The starting design was an antibody Fv against a bacterial gamma-glutamylcyclotransferase AIG2-like domain-containing protein. It sat on a loop-rich, largely acidic surface, held by heavy CDR-H3 and all three light CDRs.

Target: MRPELLFVYGTLRRGAGSRMHGLIARSGTFVGMATFQGLLYRIGTYPGAVASANPRHTVLGEIYRLRAPDFVFRRLDRYEGCGPGFGQDPEYARKRCPLTLASGEAVQAWIYLYIHHTEDLPLIPSGDFLHRSAR

Starting design: VH: EVQLVESGGGLVQPGRSLTLSCGASGFTFDKYAMHWVRQAPGKGLEWVSGINYRKSYKGYADSVKGRFIISRDNAKNSLYLHMRSLTAEDTALYYCAKSKYRHSRRFSNLKYWGQGTLVTVSS VL: QSVLTQPPSVSAAPGQKVAISCSGSTSDDGRFSLSWYQQFPGTAPKLLLYDNISRTSGIPDRFSGSKSGTSATLGITGLQTGDEAVYFCSTEINRIRRTLFGGGTKLTVL

A model of the two together, with the target as the first chain:
């Protein structure tokens, strides 16, 4: 049976303020910090990541191994505004993508990618939602 | 400069229909979510309806769902509210409002408002 | 119907400060985004603050916002008689795409 790994980079991170992190922490085991090859944008009070072909573009986040993936994803999909019931106006899409662990090891994990236009959104240059933004 | 001009209000009998219009200028209308917000005399603000920039989503307050239809004509920079089965509780000043965010799913943060058009539902 | 609760009125003397609270229940407190509107009699509402703490362009810094969980506060310092207005908080229920307003708080400057 394939393990279900989840990468979180925004409000679902530890210490980011969402009660939904508690669901992840209770229902899974922290694996480690990782990076996703992408760009991180600010959408008001929360972030969105998009994939990038540029390997210098990184998004920092946390990987969790989920014990009850169906139960957790059903709740997280609603929280992230995707999946059944959101019709033609979802905010994110959940996809399996390669991530790089701090060790340099590549893993496959689920990630919520932002699917709306980003051209007028502020970039988070550090790629780290919890980092105080520098120039 | 952003301008929103509502029209189509007036005195109407209960059970009748009325269509409100909002003409927009000074911005790229088809890039923004648009809203109707109403205020009964002496009362607070009530969000009535909103429509996203893609026209793929229309939202309604429970008090008007099934009776009101929001629409937009992006070629004419116009927002509409088609109101049916009006009651005295629909009496209010109706504002057209523009979302702050360009090309966004965001529905809040109504940065620009018109002056409103008054709808009075009375026998 | 509002799920956002505000006091119906507050008052203070010129030069003083006030805090106007807004509280609501949501399941998405990590993405809670509150805005504040000012409305003078006979005029349309004006967006003062958005995304909990950000001021709209042209709003002086004596207007400030704060957030704790699902509660937010509008702070006004150095009160002026021209600040006398009704103040509304507002939020979006993101999952169902509804916008909500609080009941409003009438500020009187005595």
């Amino acid at each position: 049976m394939r393990p279900e790994l989840l990468f979180v980079y925004g409000t679902l991170r530890r210490g980011a303020g969402s009660r939904m992190h508690g669901l992840i922490a209770r229902s899974g085991t922290f694996v480690g910090m990782a990076t996703f090859q992408g760009l991180l944008y600010r959408i008001g009070t929360y972030p969105g990541a998009v994939a990038s072909a540029n390997p210098r573009h990184t998004v920092l986040g946390e990987i969790y191994r989920l014990r009850a993936p169906d139960f957790v994803f059903r709740r997280l999909d609603r929280y992230e505004g995707c999946g059944p019931g959101f019709g033609q106006d979802p905010e994110y899409a959940r996809k399996r993508c390669p991530l790089t662990l701090a060790s340099g090891e590549a893993v496959q994990a689920w990630i919520y990618l932002y699917i709306h236009h980003t051209e007028d959104l502020p970039l988070i240059p550090s790629g780290d939602f919890l980092h105080r933004s520098a120039r | 400069e952003v301008q929103l001009v509502e029209s189509g209000g007036g005195l109407v009998q209960p059970g009748r229909s009325l269509t409100l219009s909002c003409g927009a200028s000074g911005f790229t209308f088809d890039k923004y979510a648009m809203h109707w917000v109403r205020q009964a005399p002496g009362k607070g603000l009530e969000w009535v309806s909103g429509i996203n920039y893609r026209k793929s989503y229309k939202g309604y307050a429970d008090s008007v769902k099934g009776r009101f239809i929001i629409s937009r004509d992006n070629a004419k920079n116009s927002l509409y509210l088609h109101m049916r089965s009006l009651t005295a509780e629909d009496t209010a000043l109706y504002y057209c409002a523009k979302s702050k965010y360009r090309h966004s799913r965001r529905f809040s943060n109504l940065k620009y408002w018109g002056q409103g058009t008054l709808v009075t539902v009375s026998s | 119907q509002s799920v956002l609760t505000q006091p119906p009125s507050v008052s203070a003397a010129p030069g003083q400060k006030v805090a106007i609270s807004c509280s609501g229940s949501t399941s998405d407190d990590g993405r809670f985004s509150l805005s504040w509107y000012q409305q003078f009699p006979g005029t349309a509402p004006k967006l003062l603050l958005y995304d909990n703490i950000s001021r709209t362009s042209g709003i002086p810094d004596r207007f400030s916002g704060s957030k704790s969980g699902t509660s937010a506060t509008l702070g006004i310092t150095g009160l002026q008689t021209g600040d006398e207005a009704v103040y509304f908080c507002s939020t979006e229920i993101n999952r169902i795409r509804r916008t909500l307003f609080g009941g409003g708080t009438k500020l009187t400057v005595l």

All structures here were computational predictions, and every outcome was calculated from the modelled interface rather than measured. Numbering is sequential along each chain. Binder residues are labelled heavy or light, and all others belong to the target.

Arginines supplied the salt bridges: heavy Arg102 to Glu119 and Asp120, light Arg31 to Glu80 and Glu91, and light Arg97 to Asp89. Light Arg31 also lay against Tyr46 and Tyr79, and light Asp51 against Gly44.

Design 1 carried heavy p.Tyr57Glu/light p.Ser33Leu. The tyrosine had no consistent target contact, and the serine only grazed Thr45. The pair was predicted to weaken binding greatly, and no reliable pose emerged. An added acid near an acidic surface, or extra bulk beside Thr45, might have been responsible.

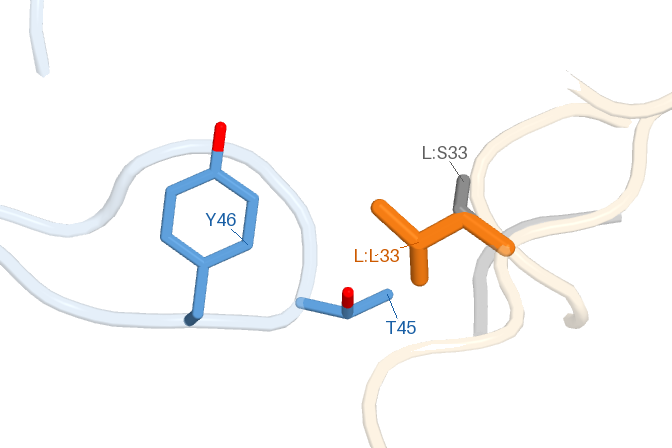
Light p.Ser33Leu laid onto the starting pose near target Thr45 and Tyr46, with the old side chain gray, the new one orange and target residues blue. Each close-up shows one of several predicted models, with close polar atoms joined by dashes; some don't hold up in repeat predictions, and the text doesn't count them.

Design 2 was heavy p.Arg54Tyr/p.Arg105Asn. Heavy Arg54 had brushed Gln88 and Ile115 through His117, while heavy Arg105 hydrogen-bonded to the Asp89 backbone and rested against Glu91 and His116. Binding was predicted to weaken, and the Fv could not be placed confidently. Removing two positive charges plausibly reduced attraction to this surface.

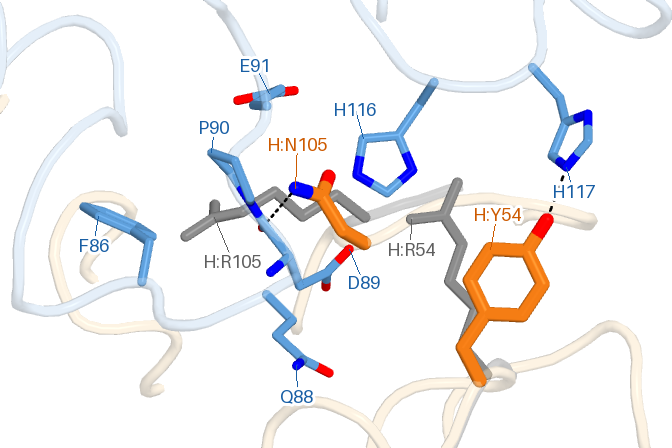
Heavy p.Arg54Tyr/p.Arg105Asn with target Gln88, Asp89, Glu91 and His116.

Design 3, heavy p.Arg102His/p.His103Trp, replaced the arginine bridging to Glu119 and Asp120 and the histidine lying against His117. These mutations were predicted to weaken binding. The pose was uncertain, leaving lost charge pairing and tryptophan's bulk as possible causes.

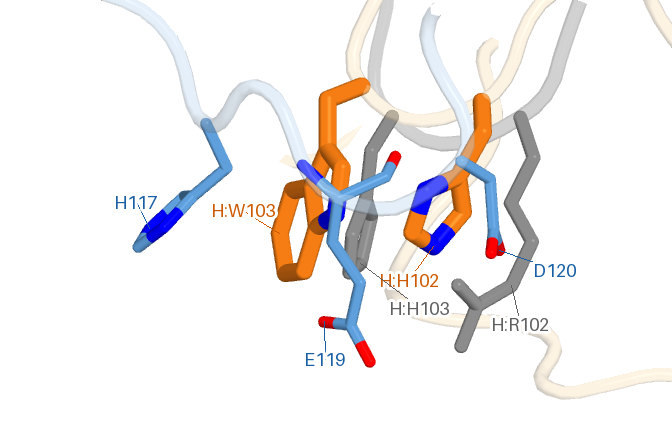
Heavy p.Arg102His/p.His103Trp with target His117, Glu119 and Asp120.

Design 4 combined heavy p.Arg54Met/light p.Arg95Ser. The heavy arginine had only glancing contacts, whereas the light one packed against Phe86 and the like-charged Arg78. Predicted binding weakened, with no dependable pose. Any relief of repulsion was apparently outweighed by lost packing or charge.

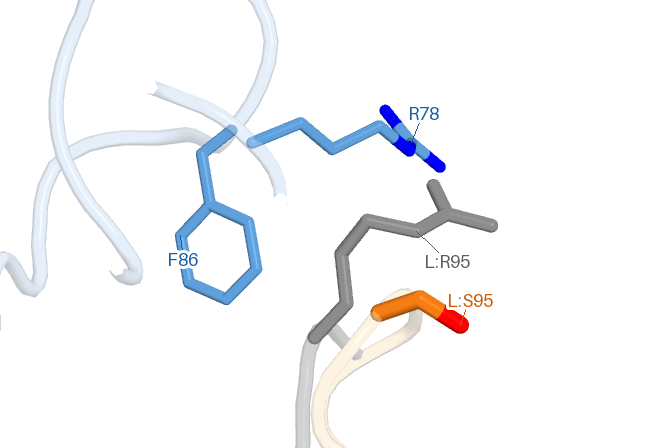
Light p.Arg95Ser with target Arg78 and Phe86.

Design 5 made one mutation, light p.Phe32Leu, at a CDR-L1 residue that scarcely reached Thr45. Binding was predicted to stay about the same. Light Leu32 and light Arg31 both gained backbone hydrogen bonds to Thr45, without evident benefit. The aromatic ring seemed dispensable, but the starting design remained the incumbent.

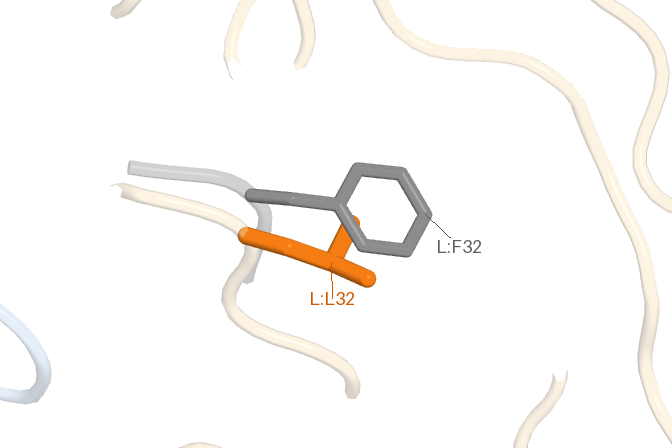
Light p.Phe32Leu, with no target residue near enough to draw.

Design 6 was heavy p.Tyr53Asn/p.Arg105Asp. The tyrosine had skimmed His116 and His117, and the arginine had engaged Asp89, Glu91 and His116. A large weakening of binding was predicted, and the pose was unresolved. An aspartate facing Asp89 and Glu91 would probably be repelled, although its effect was not isolated.

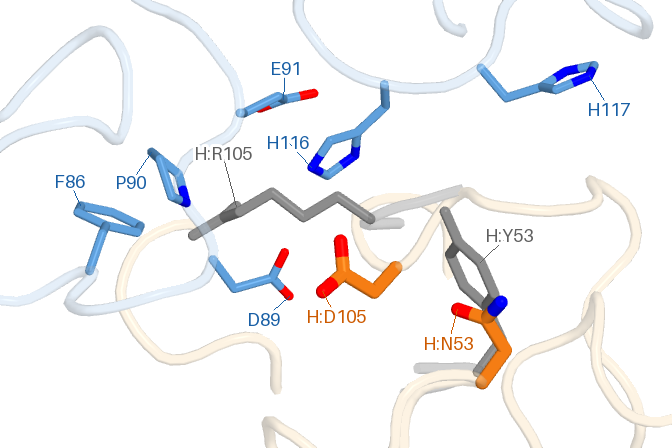
Heavy p.Tyr53Asn/p.Arg105Asp with target Asp89, Glu91, His116 and His117.

Design 7 introduced light p.Gly30Ala/p.Asn94Arg. The glycine had sat loosely by Thr11, Gly17, Ser18, Thr45 and Tyr79, and the CDR-L3 asparagine just reached Glu91. Together they were predicted to strengthen binding, making this the incumbent. Light Ala30 nestled against Thr11, Gly17 and Ser18, while light Arg94 lay on Tyr46 and formed a salt bridge with Glu91. Light Arg31 added a backbone hydrogen bond to Thr45. The gain could have come from a methyl filling a small gap, the new charge pair, or both.

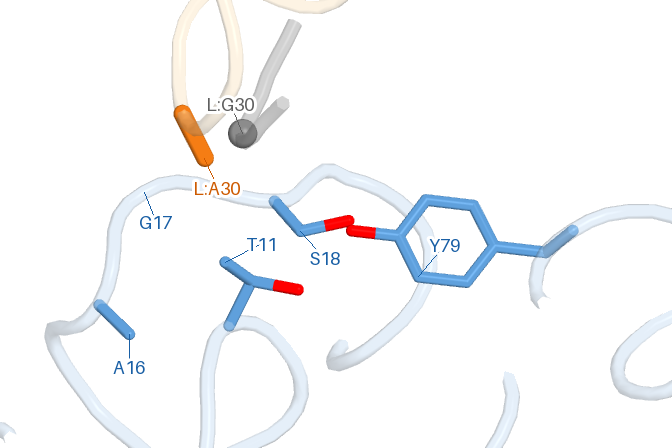
Light p.Gly30Ala with target Thr11, Gly17, Ser18 and Tyr79.

Design 8, light p.Arg97Glu, reversed the charge of a residue paired with Asp89. The mutation was predicted to weaken binding relative to the new incumbent. The glutamate found no stable partner, consistent with an attraction having become a repulsion.

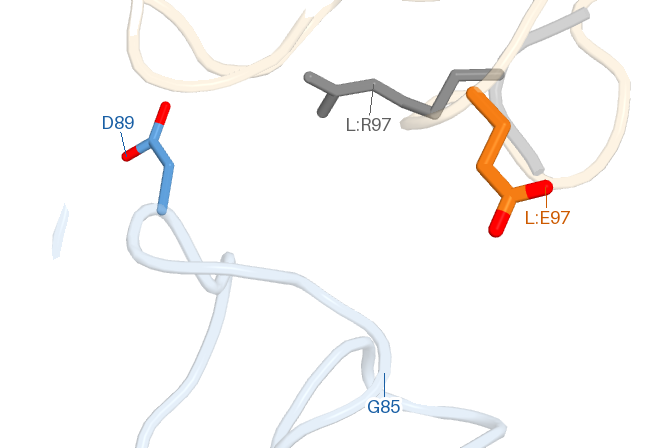
Light p.Arg97Glu with target Gly85 and Asp89.

Design 9 carried heavy p.Ser104His/p.Arg105His. The serine had grazed Tyr114 and His116, and the arginine still met Asp89, Glu91 and His116. Predicted binding was essentially unchanged, so the incumbent stayed. Heavy His104 and heavy Ser56 hydrogen-bonded to Asp89, and heavy His105 kept the Glu91 packing, but light Arg97 lost its salt bridge and light Arg95 left Phe86. Gains and losses seemed to cancel.

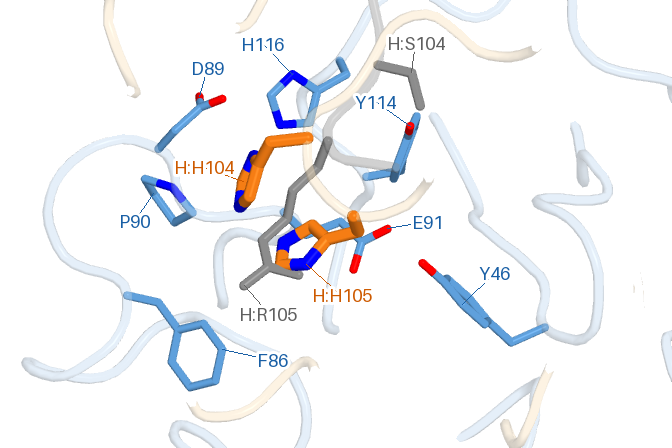
Heavy p.Ser104His/p.Arg105His with target Asp89, Glu91, Tyr114 and His116.

In design 10, heavy p.Arg106Trp replaced a CDR-H3 arginine that leaned on Ile43. Weaker binding was predicted. The tryptophan made no lasting contact, and the interface rearranged. Heavy Arg54 and heavy Ser56 engaged Asp89 and heavy Tyr101 met Gly44, while heavy Arg105 lost His116, light Arg95 lost Phe86 and light Arg97 lost Asp89. The bulky, uncharged ring may have encouraged a poorer overall fit.

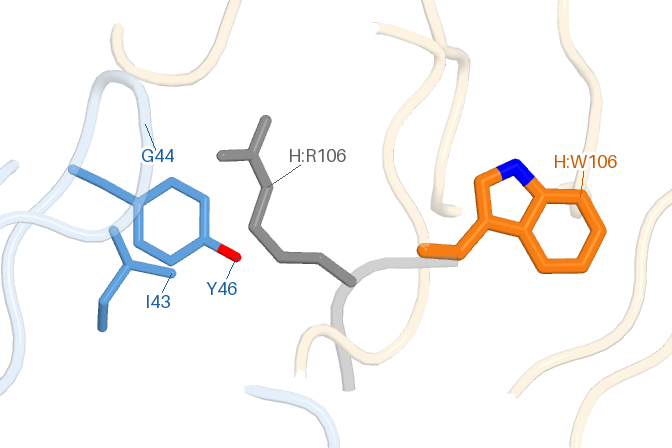
Heavy p.Arg106Trp with target Ile43, Gly44 and Tyr46.

Design 11 was light p.Phe32Leu/p.Arg95Ile. In the incumbent, the phenylalanine brushed Thr45 and the arginine rested on Phe86. This pair was predicted to strengthen binding and was carried forward. Light Leu32 stayed marginal at Thr45, light Ile95 only skimmed Arg78 and Phe86, and light Asp28 gained packing against Tyr79. These contacts explained little. Since the leucine had been neutral on the starting background, removing a positive charge near Arg78 while keeping nonpolar bulk was a plausible reason, though the isoleucine was never tested alone.

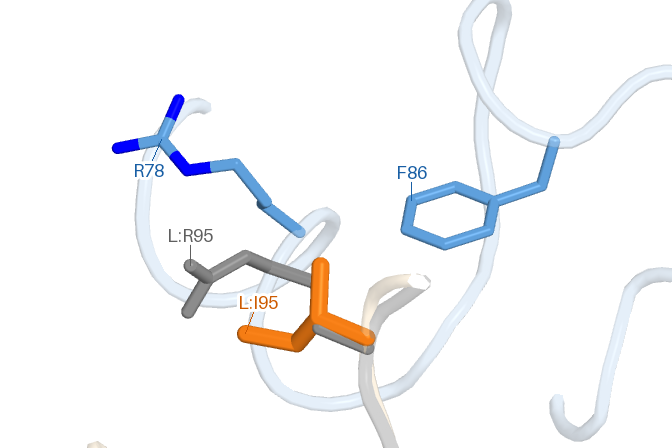
Light p.Arg95Ile with target Arg78 and Phe86.

Design 12 introduced heavy p.His103Tyr/p.Arg105Ile. The histidine had packed and hydrogen-bonded with His117. The arginine had held the Asp89 backbone, His116 and Glu91, the last now through a salt bridge too. No appreciable change in binding was predicted, and the incumbent stood. Heavy Tyr103 lay against His117 and Glu119. Heavy Ile105 preserved the packing but neither polar interaction, and heavy Arg106 left Ile43. Added aromatic contact may have offset the polar losses.

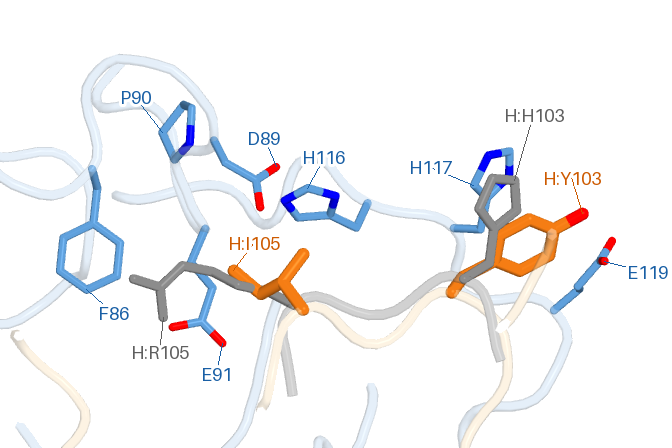
Heavy p.His103Tyr/p.Arg105Ile with target Asp89, Glu91, His116, His117 and Glu119.

Design 13 applied light p.Arg97Glu to the current incumbent, where the arginine still paired with Asp89. Binding was again predicted to weaken. The glutamate had no steady contact, supporting the inference that Asp89 favored a positive partner here.

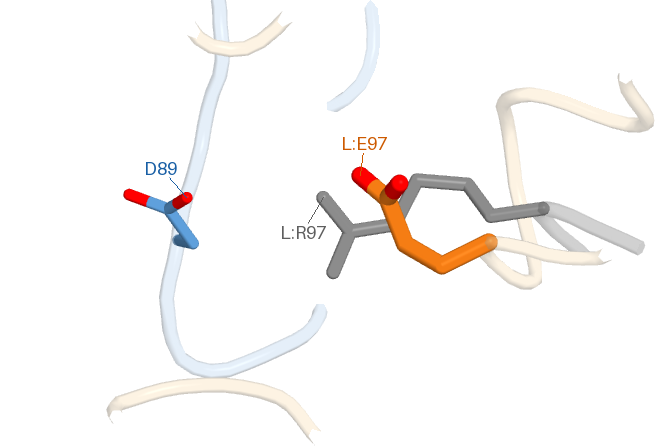
Light p.Arg97Glu with target Asp89.

Design 14 made heavy p.His103Tyr alone, replacing the histidine that packed and hydrogen-bonded with His117. It was predicted to strengthen binding and became the incumbent. The tyrosine kept the packing without the hydrogen bond, heavy Asn52 gained contact with Asp89, and heavy Arg106 again left Ile43. A somewhat larger ring probably suited His117. By comparison, heavy p.Arg105Ile appeared to have cancelled this benefit in design 12.

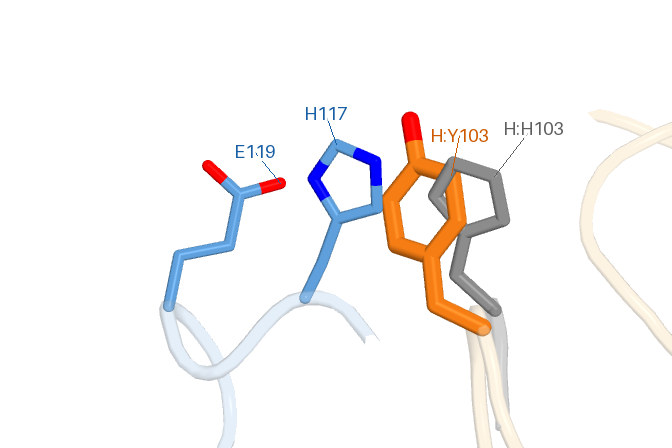
Heavy p.His103Tyr with target His117 and Glu119.

Design 14 was the best overall, carrying heavy p.His103Tyr and light p.Gly30Ala/p.Phe32Leu/p.Asn94Arg/p.Arg95Ile. It was predicted to bind far more strongly than the start, with moderate confidence in the modelled interface.

Final design: VH: EVQLVESGGGLVQPGRSLTLSCGASGFTFDKYAMHWVRQAPGKGLEWVSGINYRKSYKGYADSVKGRFIISRDNAKNSLYLHMRSLTAEDTALYYCAKSKYRYSRRFSNLKYWGQGTLVTVSS VL: QSVLTQPPSVSAAPGQKVAISCSGSTSDDARLSLSWYQQFPGTAPKLLLYDNISRTSGIPDRFSGSKSGTSATLGITGLQTGDEAVYFCSTEIRIIRRTLFGGGTKLTVL

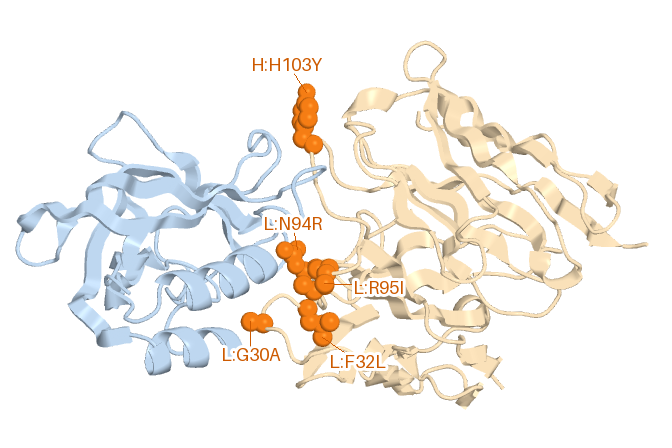
The final complex, with the target pale blue, the binder pale orange and side chains differing from the start as orange spheres.

The predictions favored arginines facing the target's acids: light Arg31 at Glu80, light Arg94 at Glu91, light Arg97 at Asp89, heavy Arg102 at Asp120, and heavy Arg105 beside Asp89 and Glu91. Around these they favored tyrosine at heavy 103 against His117 and, on evidence from paired mutations, a small methyl at light 30 and a nonpolar side chain at light 95 beside Arg78. Heavy Asn52, heavy Tyr53 and heavy Ser56 completed the final model with hydrogen bonds to Asp89, His116 and the Gln88 backbone, respectively. The predictions argued against an acid at light 97 and tryptophan at heavy 106 and, less directly, against acids at heavy 57 or 105 and removal of the arginines at heavy 54 or 102.